# Mutating a nanobody against FliS

The target was the flagellar secretion chaperone FliS from Bacillota: MALPGAYAQYNNSKVLTASPAELTLMLYDGAIKFCNIAEMAVEKSDVPKAHENIRKVQNIIGYLHSTLDMKYEVSKDFDNIYTYLERRLVEANVKKDKEILEEINTHLHAIRDNWKEVMKAGAKKGND

The starting nanobody, numbered sequentially along its chain, was: EVQLVESGGGLVQPGGSLTLSCAASGFTFSTYAMAWYRQAPGKKRELVAGIGYMGGTKYMDSVKGRFTISRDNAKNSVYLQMNSLRAEDTAVYYCARSRLIRPVGIDDIDSWGQGTLVTVSS

All structures and binding outcomes here are computational predictions, and none was measured in an assay.

## Round 1: Y32K and P103T

Given Y32K in CDR1 and P103T in CDR3, the variant was expected to bind FliS better than the starting design. The start had no reliable placement on the target, whereas the variant did. Neither new residue made a consistent contact, so the contacts don't explain the gain. Both mutations were carried forward as the running best.

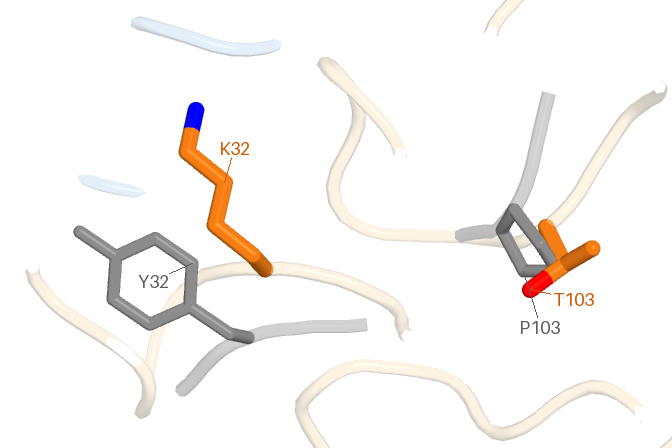
Y32K and P103T, with old side chains gray and new ones orange; target residues, blue in close-ups, are too distant to appear here. Throughout, dashed lines are the polar contacts of just the one model drawn; a bond that most other predictions lack is treated as absent in the text.

## Round 2: G56S

Relative to the running best, G56S in CDR2 made an equivalent binder in the predictions. Serine added a hydrogen bond to target D77 where glycine had made no lasting contact. That bond may simply have replaced one to water. The mutation was not kept.

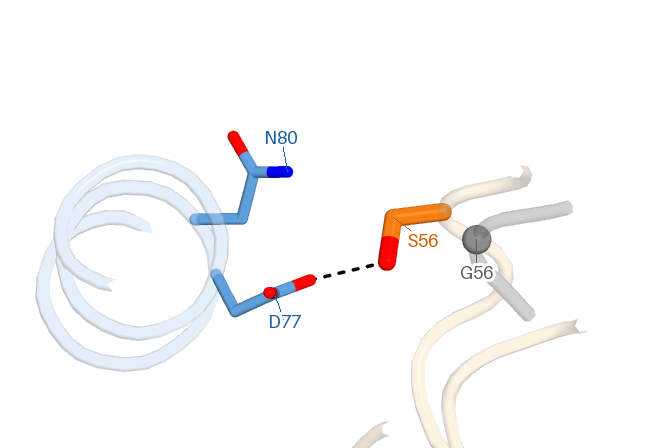
G56S with target D77 and N80.

## Round 3: T31V and L100I

With T31V in CDR1 and L100I in CDR3, the modelled complex seemed far more loosely bound. Binder T31 had rested against target A110, while L100 had grazed target N114 and E117. Removing a hydroxyl and moving a branch are modest changes, yet the variant could not be placed reliably. The pair was dropped.

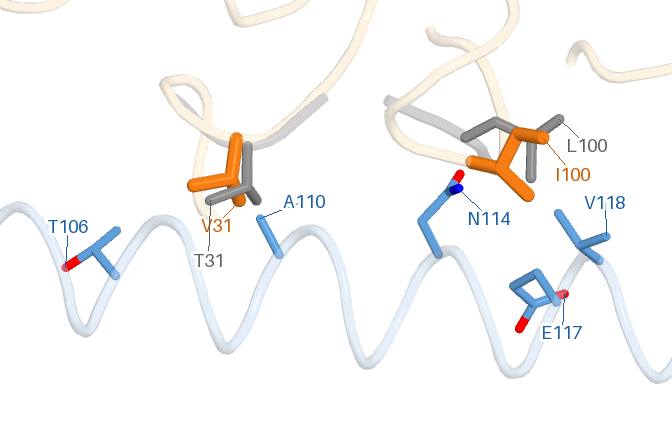
T31V and L100I, overlaid on the earlier design's pose, with target A110, N114 and E117.

## Round 4: I101Y and R102K

After I101Y and R102K in CDR3, predicted affinity fell sharply. Binder I101 had lain against target N114 and hydrogen-bonded to it through the backbone. Binder R102 had touched target V74 and formed a salt bridge with D77. The variant had no dependable binding mode and was discarded. Tyrosine's bulk or lysine's shorter reach could have been responsible.

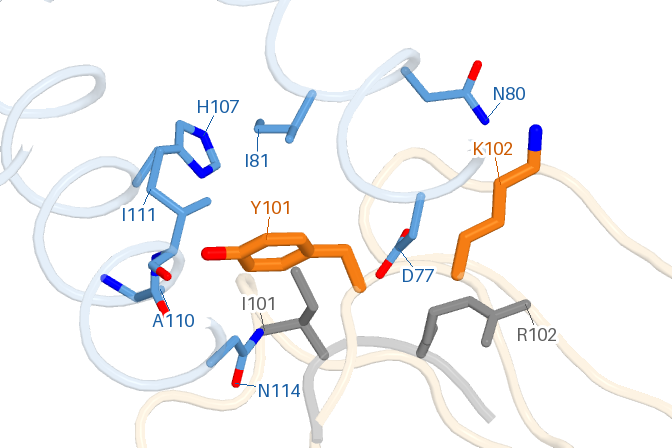
I101Y and R102K with target D77, I81, A110 and N114.

## Round 5: G52N and G56S

The variant with G52N and G56S in CDR2 was predicted to bind more tightly than the running best. Neither glycine had held a contact, but both new side chains brushed target D77. Binder L100 also settled against target N114.

Since G56S alone had made little difference, the gain probably came from the asparagine, whose amide suits an acidic neighbor, or from the combination. Both mutations were kept.

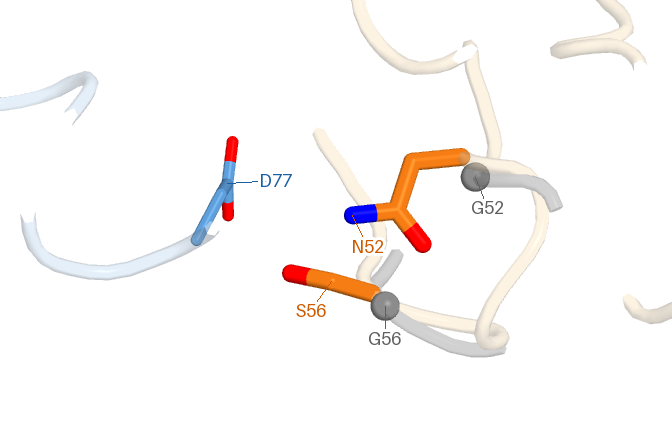
G52N and G56S with target D77.

## Round 6: N52R and I101Q

Swapping in N52R and I101Q gave a far weaker predicted binder, with no trustworthy placement, and both were rejected. Binder N52 had sat lightly against target D77, while I101 had nestled among target F78, A110, I111 and N114. Glutamine's polar amide may have suited that largely hydrophobic patch poorly, though arginine could also have crowded CDR2.

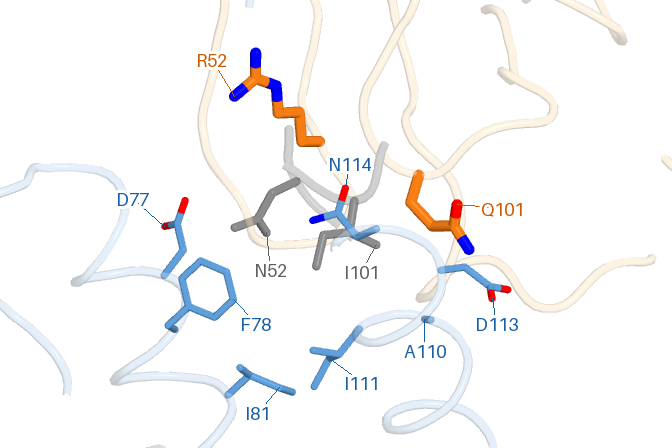
N52R and I101Q with target D77, F78, A110, I111 and N114.

## Round 7: R102K

Given R102K alone, the variant was expected to fall short of the running best. Lysine preserved the salt bridge and packing with target D77 but lost arginine's contact with target V74. Positive charge was apparently not enough, and covering that nonpolar neighbor may have mattered. Arginine stayed.

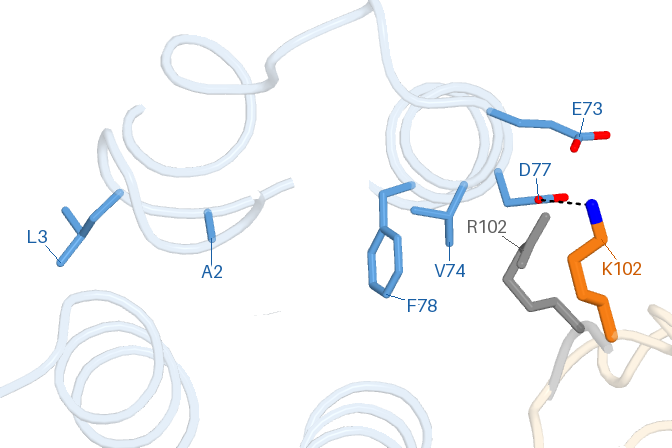
R102K with target V74, D77 and F78.

## Round 8: L100I and R102I

Relative to the running best, L100I and R102I made a poorer predicted binder. At binder position 100, close packing against target N114 and E117 gave way to glancing contacts with those residues and V118. Binder I102 lay against target D77, F78, I81 and N114, but lost V74 and the salt bridge. The new contacts apparently did not repay the losses, and neither mutation was kept.

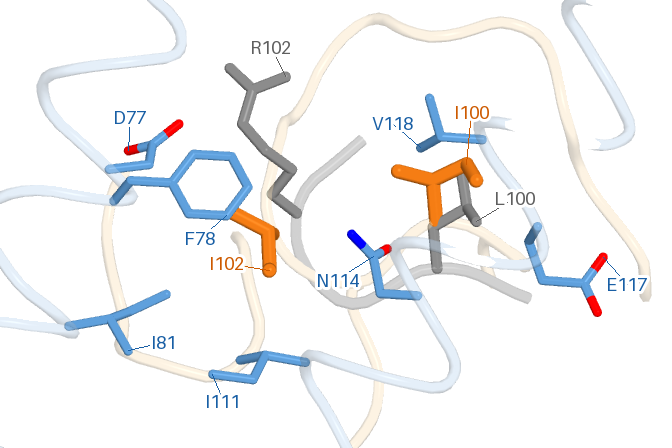
L100I and R102I with target D77, F78, I81, N114 and E117.

## Round 9: K58Y

With K58Y in CDR2, the computed complex seemed more loosely bound. Binder K58 had just reached target E73, whereas tyrosine found no stable partner. Opposite charges attract even without close packing, which may explain the cost. Lysine was retained.

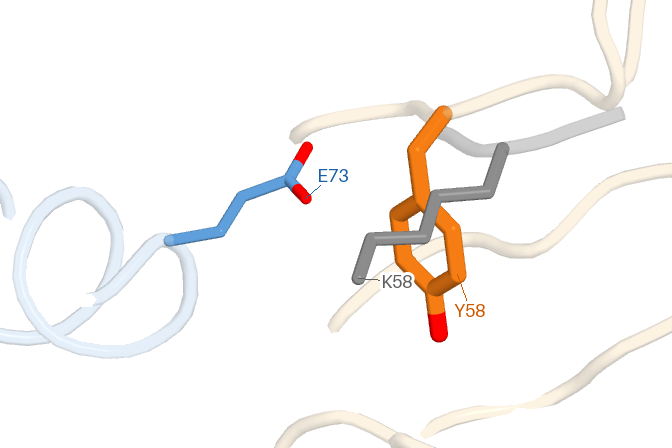
K58Y with target E73.

## Round 10: K58S and I101F

Following K58S and I101F, affinity was predicted to drop steeply. The variant had no clear position on FliS and was set aside. Serine removed the charge near target E73, and phenylalanine's ring may have been too large for isoleucine's place beside target F78 and I111. Their effects could not be separated.

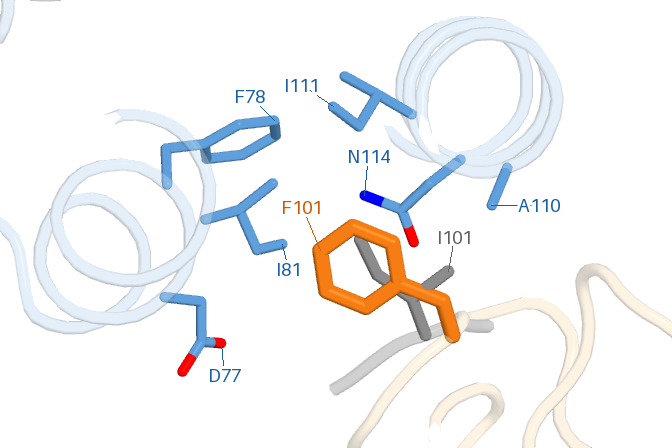
I101F with target F78, A110, I111 and N114.

## Round 11: K58Y and I101L

The K58Y and I101L variant was modelled as binding far less tightly than the running best. It lacked a reliable placement and was dropped. K58Y alone had been less damaging, so leucine probably added to the harm. It matches isoleucine in size but branches differently, suggesting that the patch around target F78 and I111 was sensitive to shape.

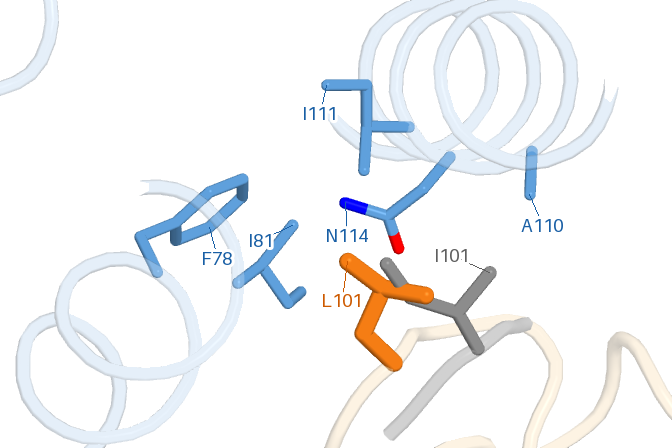
I101L with target F78, A110, I111 and N114.

## Round 12: I101T and R102K

Swapping in I101T and R102K left a much weaker predicted binder, without a credible binding mode. The loss exceeded that from R102K alone, implicating threonine. It branches like isoleucine but is smaller and more polar, probably a poor match for target F78 and I111. Both mutations were discarded.

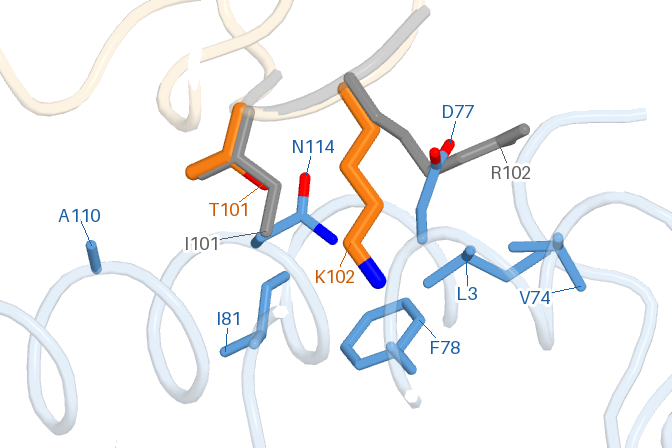
I101T and R102K, overlaid on the earlier design's pose, with target V74, D77, F78 and N114.

## Round 13: S56I and R102K

Given S56I and R102K, the variant was expected to fall far short of the running best. Its placement was uncertain, and it was not kept. This too was worse than R102K alone, perhaps because a bulky hydrophobic group had replaced a small polar one beside the target's charged D77.

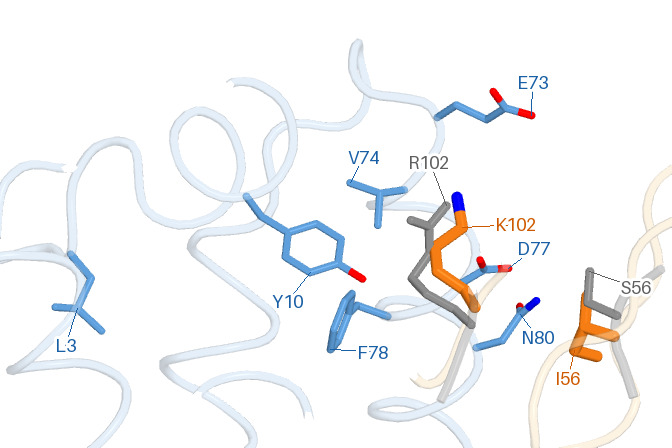
S56I and R102K with target E73, V74, D77 and N80.

## Round 14: N52A and T103P

Relative to the running best, N52A and T103P made a poorer binder in the predictions. Alanine still grazed target D77 but lacked asparagine's amide, and neither residue at binder position 103 held a contact.

Binder S56 gained a hydrogen bond to target D77, but binder L100 and I101 lost their packing against target N114 and A110, respectively. Restoring the rigid proline may have reshaped CDR3, although alanine could also have contributed. The pair was rejected.

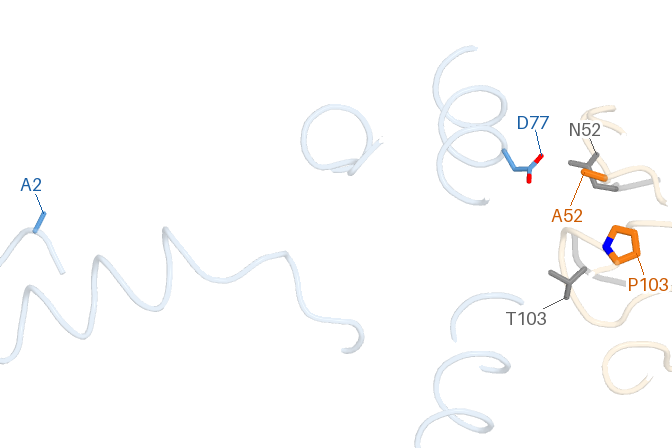
N52A and T103P with target A2 and D77.

## Round 15: I101M

With I101M, the modelled complex seemed far more loosely bound. This mutation alone left the nanobody without a dependable placement. Methionine is hydrophobic but unbranched and flexible, so the site formed by target F78, A110, I111 and N114 appeared to need isoleucine's compact shape. Isoleucine stayed.

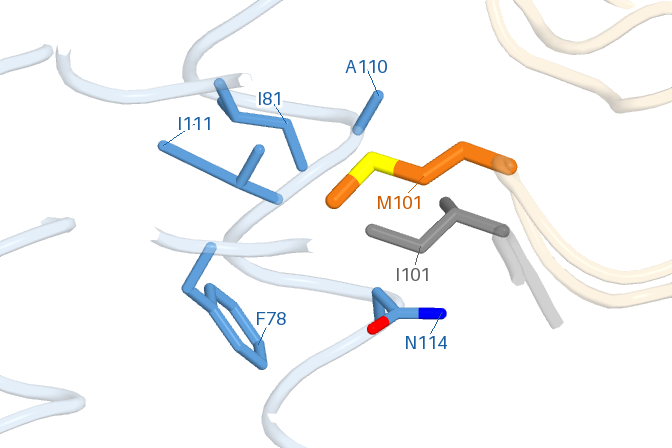
I101M with target F78, A110, I111 and N114.

## Round 16: R102V

After R102V, predicted affinity increased. Valine gave up the salt bridge but stayed against target V74 and D77 and added F78. Elsewhere, binder T31 lost its contact with target A110.

A compact nonpolar side chain apparently suited this spot better than a long charged one. Unlike the lysine and isoleucine tried earlier, valine also held on to target V74. R102V joined the running best.

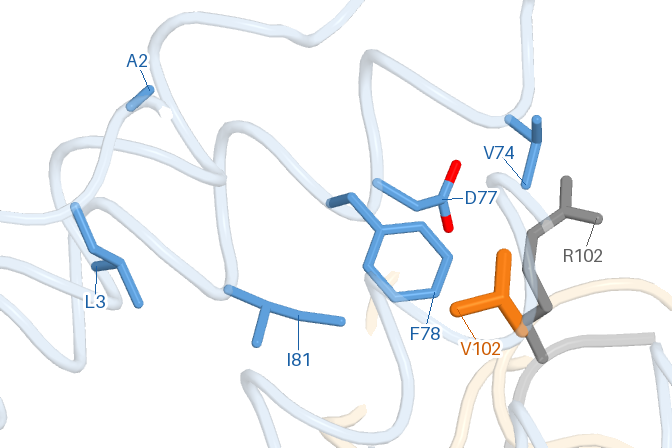
R102V with target V74, D77 and F78.

## Round 17: L100M and V102Q

The L100M and V102Q variant was predicted to bind far less tightly than the running best. Binder L100 had rested against target N114 and V118, whereas methionine leaned on E117. Glutamine kept valine's neighbors but put a polar amide beside target V74 and F78. Either change could have been costly. Although binder T31 regained target A110, the pair was dropped.

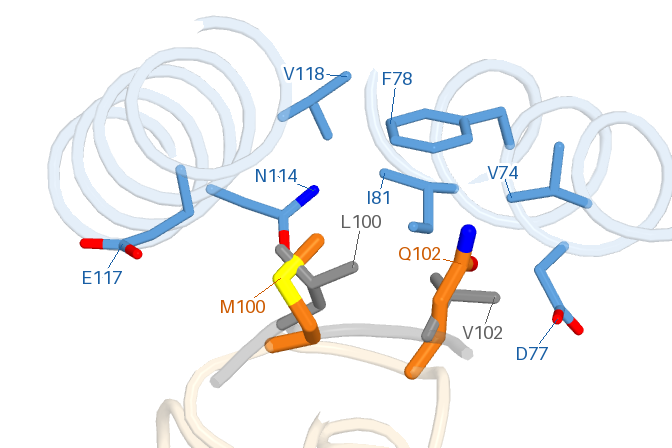
L100M and V102Q with target V74, F78, N114, E117 and V118.

## Round 18: R99Y and I101N

Swapping in R99Y and I101N in CDR3 produced a far weaker predicted binder. Tyrosine pressed against target E117 and A121, which arginine had only skimmed, but removed a positive charge near the glutamate. Asparagine kept the contacts with target N114 and hydrogen-bonded to the backbone of A110, yet lost isoleucine's packing with F78, A110 and I111.

Elsewhere, binder K58 gained a salt bridge to target D77. Binder V102 traded target V74 for I81 and added a backbone hydrogen bond to N114, while binder Y53 lost target I81. The added polar bonds seemingly could not replace the hydrophobic fit, and neither mutation was kept.

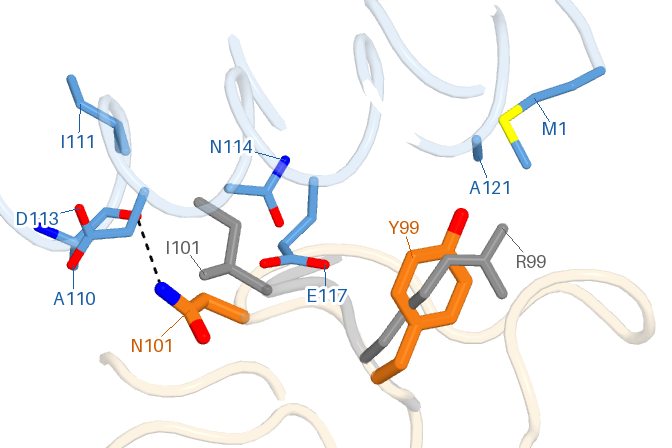
R99Y and I101N with target A110, I111, N114, E117 and A121.

## The final design: Y32K, G52N, G56S, R102V and P103T

The best design overall came from round 16. It had a confidently modelled interface and was predicted to bind far better than the start.

Its sequence was: EVQLVESGGGLVQPGGSLTLSCAASGFTFSTKAMAWYRQAPGKKRELVAGINYMGSTKYMDSVKGRFTISRDNAKNSVYLQMNSLRAEDTAVYYCARSRLIVTVGIDDIDSWGQGTLVTVSS

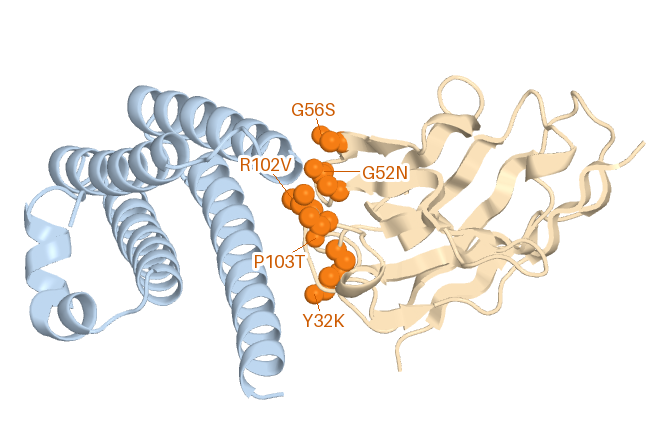
The final complex, with FliS pale blue, the nanobody pale orange and side chains that differ from the start as orange spheres.

## What FliS wants from a binder

The predictions favor a closely fitted hydrophobic stretch of CDR3 against the target's helices. That means leucine at binder position 100 against target N114 and V118, and valine at 102 against target V74, D77 and F78. Between them, isoleucine at 101 meets target F78, A110 and I111 and makes a backbone hydrogen bond to N114.

In CDR2, they favor small polar residues at 52 and 56, with N52 hydrogen-bonding to target D77, and lysine over tyrosine at 58. Binder Y53 and M54, never varied, supply larger side chains that cover target I81 and H107. The tyrosine also hydrogen-bonds to H107, and the methionine reaches target Y84.

Above all, the predictions argue against replacing binder I101: every variant that did so fared far worse, though only methionine was tried alone. They also disfavor lysine at 102 and, on the evidence of paired mutations, replacing L100 or adding bulk at 52 or 56. Extra hydrogen bonds and salt bridges are unlikely to help if they cost nonpolar fit.